# Reading a minibinder's interface with a universal stress protein

An arginine near the C-terminus of the target, a universal stress protein from Acidiferrobacter, reaches from a loop to hydrogen-bond with the backbone of a 63-residue minibinder. Just before it in the chain lies a target strand that pairs with the binder's fourth strand, while the binder's first helix rests alongside.

Target sequence: MYKKILVAIDGSHTSSLALQEAIKLAQEQSARLRLVHVIDKFPFITADAGMMDNAQLEEILFKAGQDVIDEARAKVIAAGLEVETALPENLTQRIATVIAEEAKGWSADLVVVGTHGRRGIQHLVLGSVAEGVTRAAIMPILLIPSRH

Starting binder sequence: ELFPPSAIPFADRNGNPVYYDPEEKRVLAEARDLDGANSALRFLEERFPDDPEVEIVVLVKKQ

All structures and effects on binding described here are computed predictions, with none measured at the bench. Each variant mutates the reference, meaning the best binder so far, and its mutations are carried forward only if predicted binding improves.

## The paired strands and the adjoining loop

D50R changes a binder loop aspartate that only grazes target Arg147. Predicted binding is essentially unchanged. The new arginine hydrogen-bonds to the backbone of Arg147 but also approaches the positive charge of target Arg118, so a gain and a penalty may cancel.

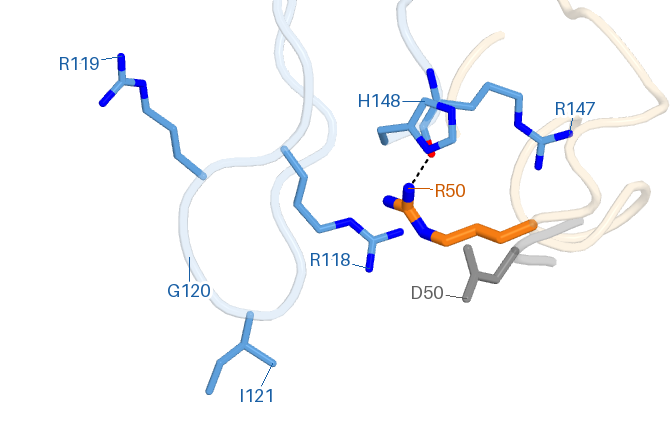
D50R is shown with the old side chain in gray, the new one in orange and target residues, including Arg118 and Arg147, in blue. The close-ups each come from a single predicted structure, whose polar contacts are dashed; the text goes by what most predictions agree on, which may be fewer bonds.

F48Y+V58I alters binder Phe48, a helix residue whose backbone hydrogen-bonds to target Arg147, and Val58, a fourth-strand residue that pairs with and rests against target Leu143. Predicted binding is improved, and this variant becomes the reference. Both positions keep their contacts, and binder Leu41 now also touches target Val125. A larger nonpolar side chain may fit better beside Leu143, but the effects of the two mutations cannot be separated.

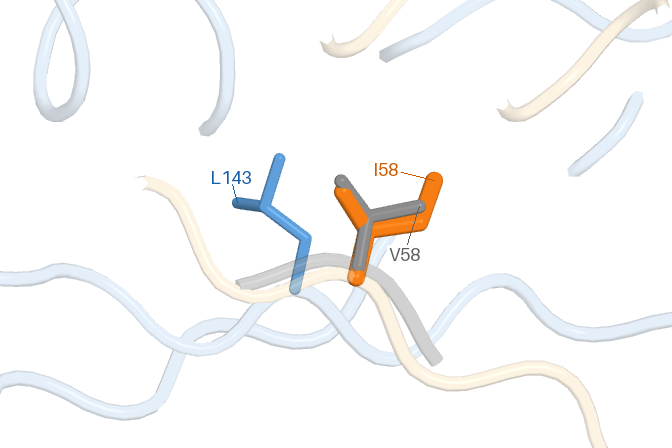
V58I is shown with target Leu143.

Further along the strand, V60W replaces a valine that pairs with the backbone of target Ile141 and nestles among Thr134, Ile141 and Leu143. This reduces predicted binding. Tryptophan retains those contacts, but binder Leu34 leaves target Glu131, Thr134 and Arg135 for Leu124, and binder Glu24 and Arg26 come near target Glu28. The bulky ring probably forces the binder to sit differently.

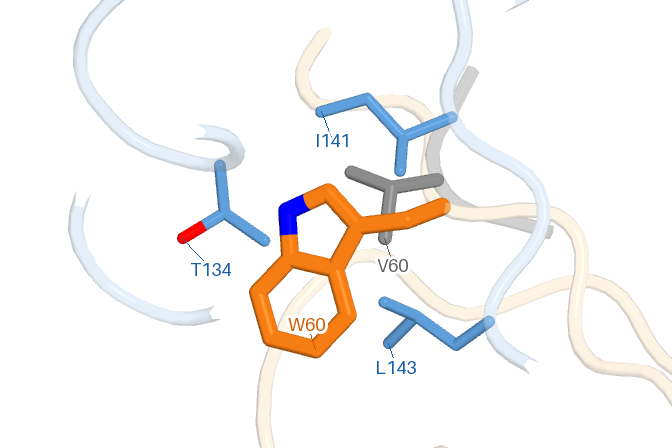
V60W is shown with target Thr134, Ile141 and Leu143.

## Along the binder helix

L34V shortens the helix leucine that lies against target Glu131, Thr134 and Arg135. Predicted binding holds steady. Valine reaches the same residues, suggesting that a smaller nonpolar group suffices. Elsewhere, binder Asn38 gains contact with target Val125 and Leu126 while binder Leu41 loses Leu126, and binder Glu45 trades its hydrogen bond to target Leu124 for a salt bridge with Arg147.

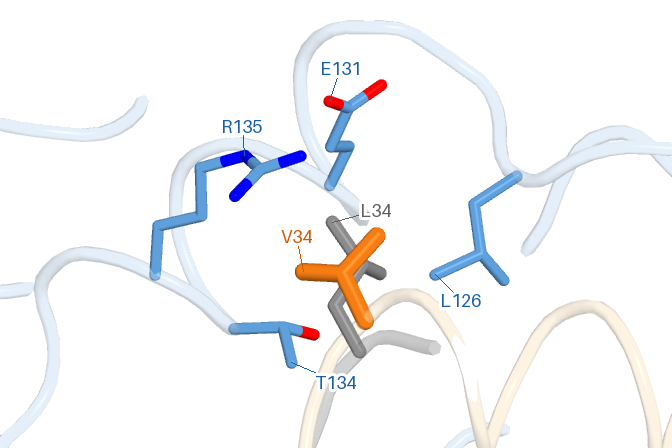
L34V is shown with target Leu126, Glu131, Thr134 and Arg135.

E45L removes a helix glutamate that leans on target His123 and Leu124 and hydrogen-bonds to the latter's backbone. There is no appreciable change in predicted binding. Leucine only brushes target Arg118, Leu124 and Arg147, while binder Asn38 settles against target Leu126. The glutamate's contacts appear to be dispensable or compensated.

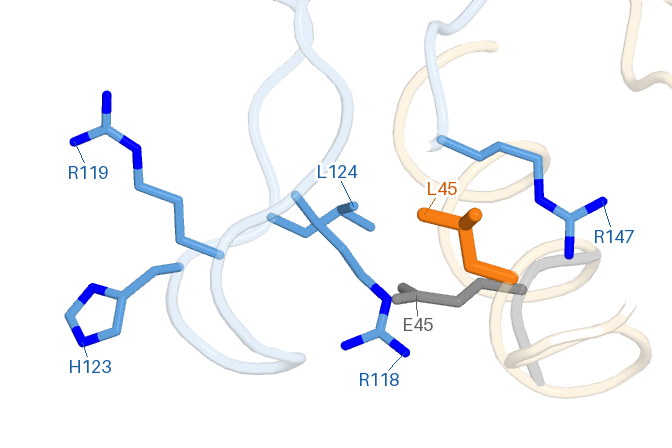
E45L is shown with target Arg118, His123, Leu124 and Arg147.

A37S+V54E changes binder Ala37, a helix residue lightly touching target Leu126 and Leu143, and Val54, a loop residue whose backbone bonds to target Arg147. Predicted binding is sharply reduced. The binder can no longer be placed reliably, so there are no new contacts to interpret. A hydroxyl beside leucines or a charge in place of valine could each disturb nonpolar packing, and either or both may be responsible.

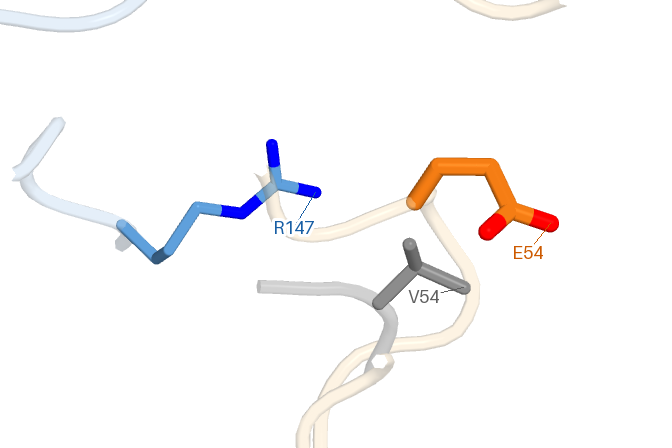
V54E is shown with target Arg147.

R42E reverses the charge of a binder helix residue that has no consistent contact with the target. Predicted binding stays about the same. Glutamate finds no partner either, which probably explains the tolerance.

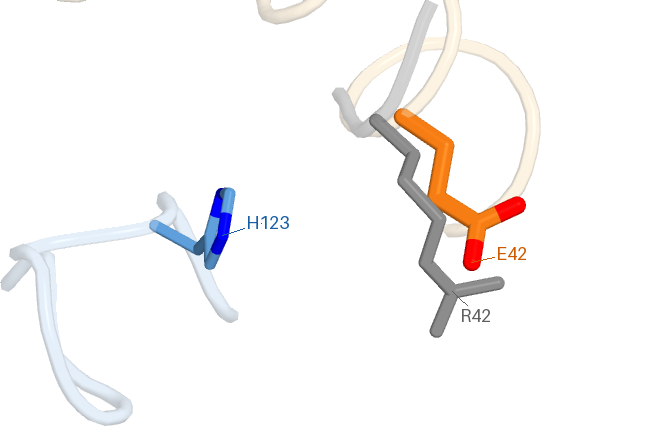
R42E is shown with target His123.

## The fourth strand and its surroundings

D35E+K61L combines a mutation at binder Asp35, a helix residue without a steady target partner, with one at Lys61, just past the fourth strand and skimming target Pro140. The pair leaves predicted binding unchanged. Glu35 remains unengaged and Leu61 still only skims the proline, so the added nonpolar surface probably finds little to bury itself against.

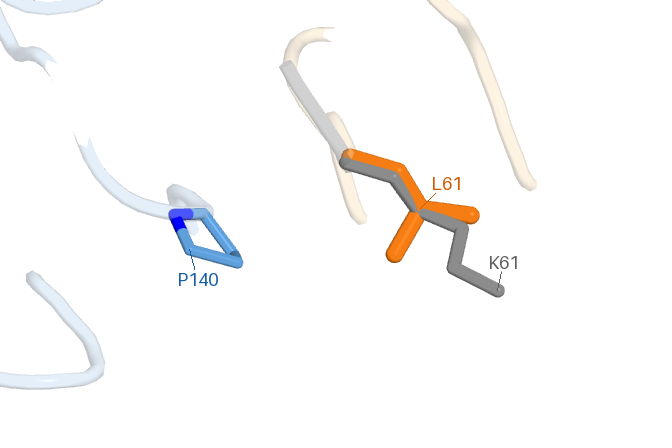
K61L is shown with target Pro140.

V57L enlarges a fourth-strand valine that sits against target Leu142 and Ile144. Predicted binding improves, and Leu57 joins the reference. It touches the same residues, while binder Val60 loses contact with target Leu143. With no new partner to explain the gain, one plausible reading is that the longer leucine fits this nonpolar surface more closely.

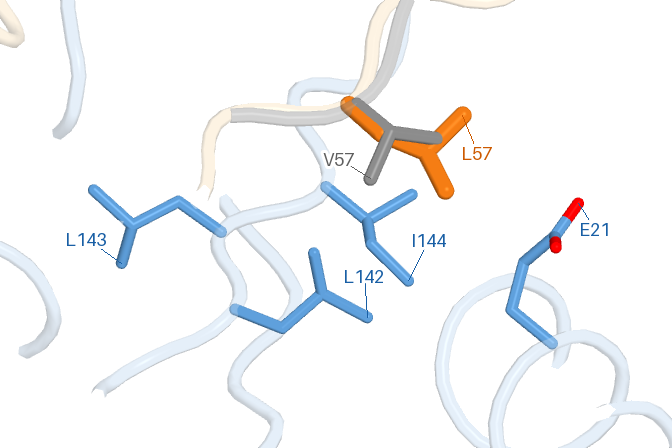
V57L is shown with target Glu21, Leu142, Leu143 and Ile144.

In the binder loop leading into that strand, D51E lengthens an aspartate with no lasting target contact. Predicted binding is much as before. The backbone of Glu51 hydrogen-bonds to target Arg147, but such a bond may add little where water can serve equally well.

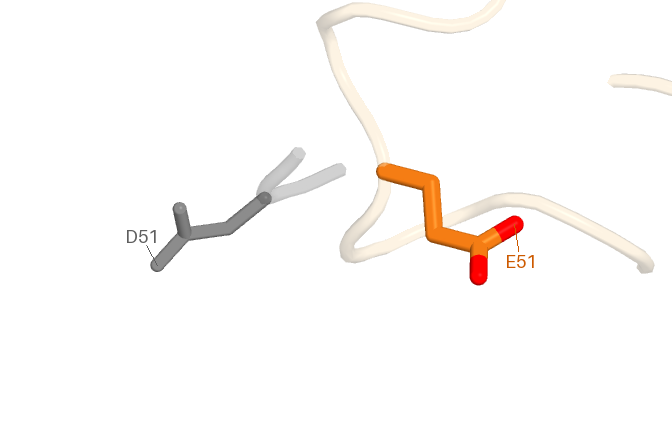
D51E is shown with no target residue near enough to draw.

## The rim beside the target's N-terminal region

E1H replaces the binder's first residue, whose backbone hydrogen-bonds to target Gln29. Predicted binding is unchanged. Histidine makes only glancing contact with Gln29, suggesting that the bond at this chain end contributes little.

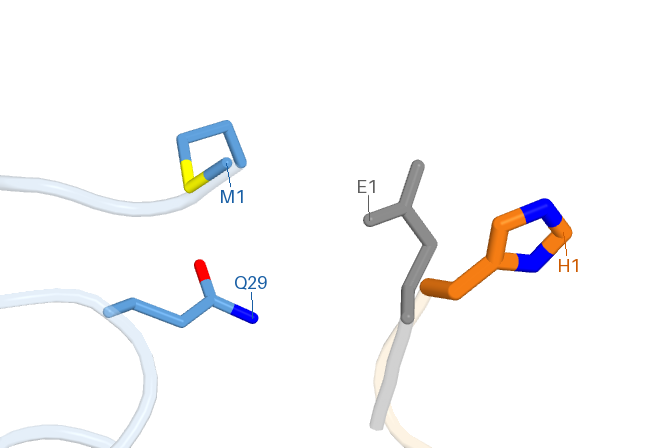
E1H is shown with target Met1 and Gln29.

R26Q neutralizes an arginine on the binder's third strand that forms a salt bridge with target Glu21 but lies near target Lys24. The variant is level with the reference in predicted binding. Glutamine hydrogen-bonds to Glu21, and relief from the lysine's like charge may offset the lost salt bridge.

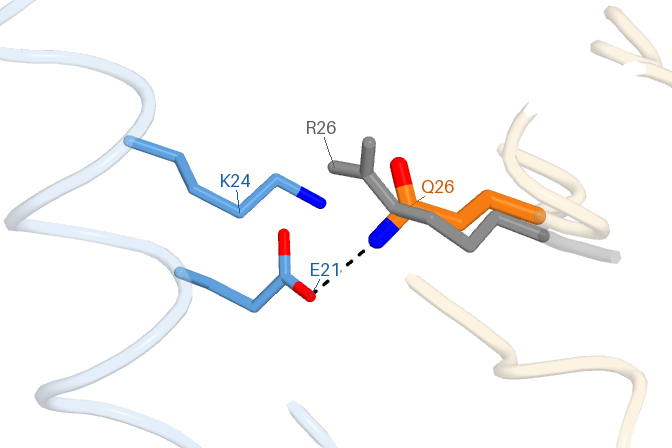
R26Q is shown with target Glu21 and Lys24.

L2M swaps a binder loop leucine resting on target Tyr2 and Leu25 for a more flexible nonpolar residue. Predicted binding hardly moves. Methionine keeps those partners and reaches target Leu142, while binder Pro52 picks up target His148. Either side chain seems adequate for this patch, and extra contacts need not mean stronger predicted binding.

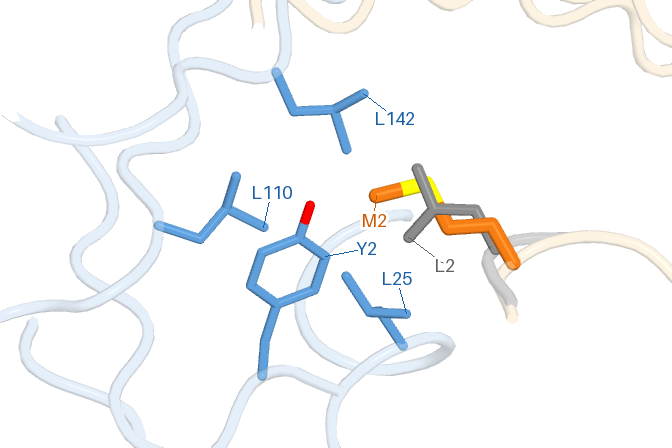
L2M is shown with target Tyr2, Leu25, Leu110 and Leu142.

## The helix face and the loop that follows it

L41D puts a carboxylate on the binder helix where leucine contacts target Leu124, Val125, Leu126 and Pro145. Predicted binding is reduced. Aspartate retains only Leu124, and binder Glu45 loses its contact with target His123 and its hydrogen bond to Leu124, forming a salt bridge with target Arg147 instead. The likely cost is lost hydrophobic packing, together with the penalty for drawing a charge out of water into nonpolar surroundings.

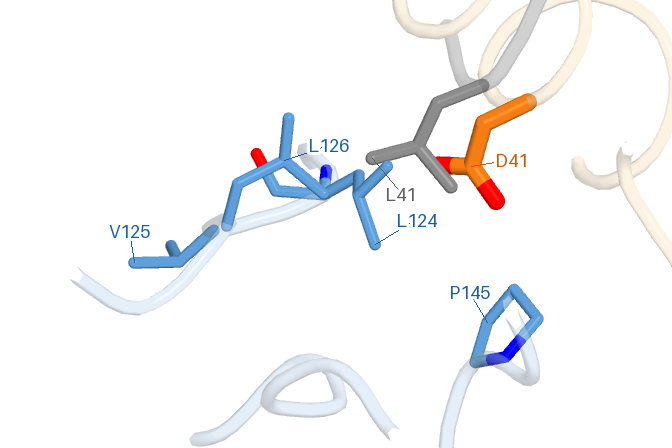
L41D is shown with target Leu124, Val125, Leu126 and Pro145.

E53D shortens a binder loop glutamate that has no regular target partner. No clear change in predicted binding follows. Aspartate keeps the charge and is likewise unengaged, so side-chain length seems unimportant here.

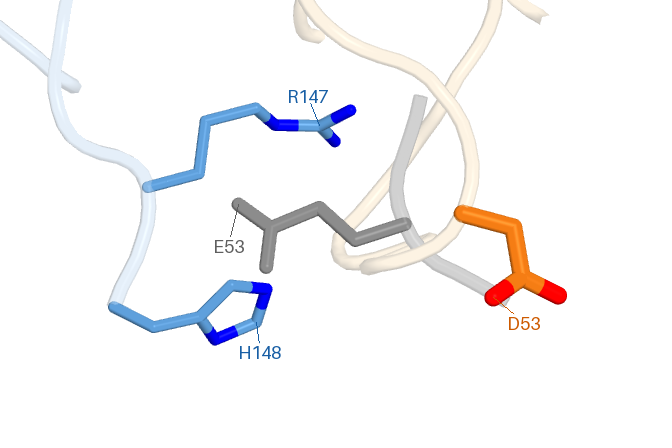
E53D is shown with target Arg147 and His148.

P49A replaces the proline just after the binder helix, which lightly touches target Arg147. The result is improved predicted binding, and Ala49 is carried into the reference. Alanine touches Arg147 just as lightly, so the contacts do not explain the gain. Removing the proline ring may let the loop adopt a more favorable backbone shape.

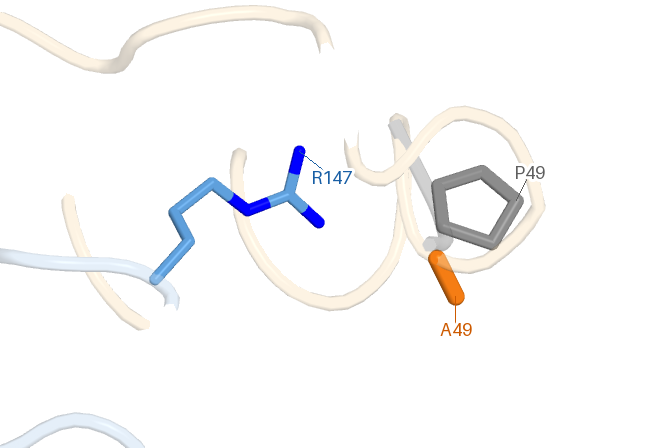
P49A is shown with target Arg147.

L34N+D51Y changes the binder helix leucine lying against target Glu131, Thr134 and Arg135, along with loop Asp51, whose backbone bonds to target Arg147 in the current reference. Predicted binding is greatly reduced. Asn34 still touches Glu131 and Thr134 and hydrogen-bonds to the Glu131 backbone, but loses Arg135, while Tyr51 keeps the bond to Arg147. Binder Asn38 adds hydrogen bonds to target Leu126 and Glu131, and binder Val60 regains target Leu143. Polar bonds may be a poor substitute for leucine's packing, although the tyrosine could also contribute to the loss.

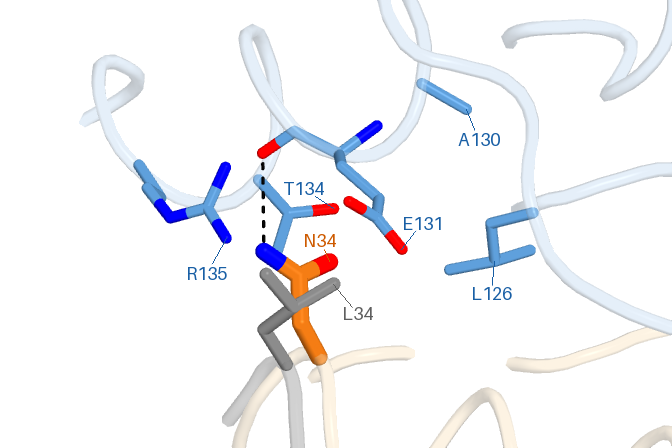
L34N is shown with target Leu126, Ala130, Glu131, Thr134 and Arg135.

D51E is now applied to the reference containing Ala49, where the binder aspartate already bonds through its backbone to target Arg147. Predicted binding is again unchanged. Glutamate preserves the bond, as expected for an interaction that does not use the side chain.

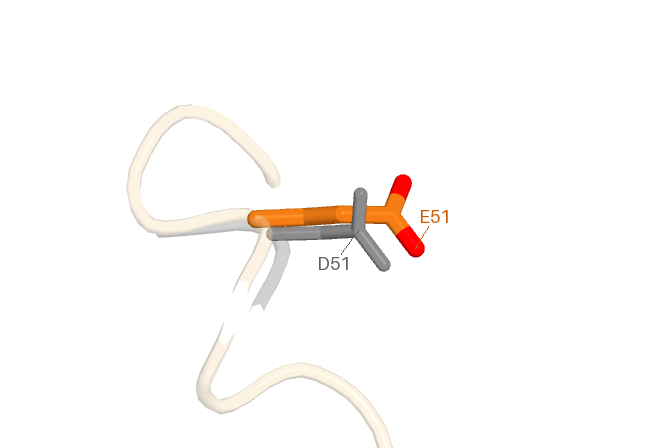
D51E is shown without target residues, as none lies close enough to draw.

V54L enlarges the binder loop valine whose backbone also hydrogen-bonds to target Arg147. Predicted binding remains about the same. The bond persists, though a salt bridge between binder Glu24 and target Lys24 disappears. Position 54 apparently accepts a larger nonpolar residue, which still leaves open which mutation harmed A37S+V54E.

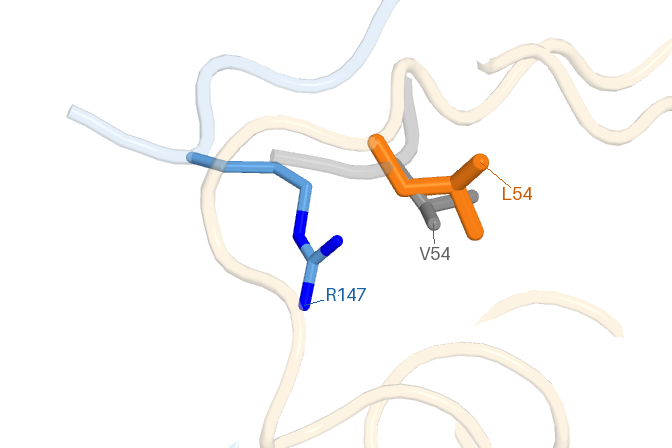
V54L is shown with target Arg147.

## The interface as a whole

The best design carries F48Y+P49A+V57L+V58I. Its predicted binding is greatly improved over the start, and its interface is modelled with confidence.

Final binder sequence: ELFPPSAIPFADRNGNPVYYDPEEKRVLAEARDLDGANSALRFLEERYADDPEVEILILVKKQ

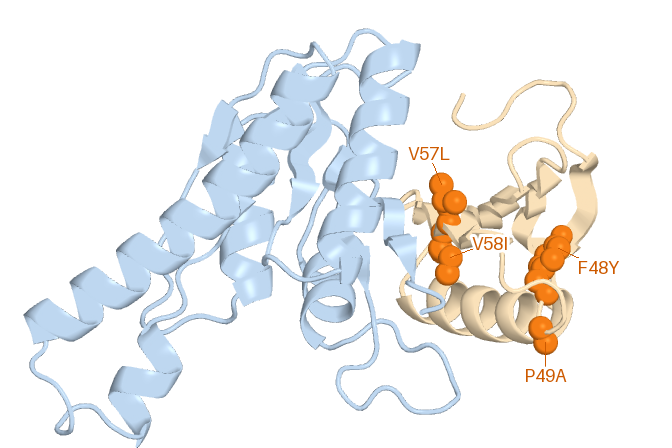
The final complex is shown with the target in pale blue, the binder in pale orange and the side chains that differ from the start as orange spheres.

The predictions favor a binder strand that pairs with target Leu143 and Ile141 through the backbone of positions 58 and 60 and carries medium-sized nonpolar side chains. Leucine is preferred to valine at binder position 57, against target Leu142 and Ile144, and valine to tryptophan at 60. Binder Ile58 and Tyr48 are supported only as a pair. Binder Ile56, Leu59 and Lys62 also contact the target but are untested.

On the binder helix, the predictions favor leucine at 41, facing the target's nonpolar loop from Leu124 to Leu126, and leucine or valine at 34, against the target helix around Thr134. Target Arg147 is held largely by binder backbone at 48, 51 and 54, with alanine preferred to proline at 49. The substitutions tried at the rim make little difference. The changes to avoid are great bulk at binder position 60, a negative charge at 41, and the combinations A37S+V54E and L34N+D51Y, both of which put polar groups where nonpolar side chains had been.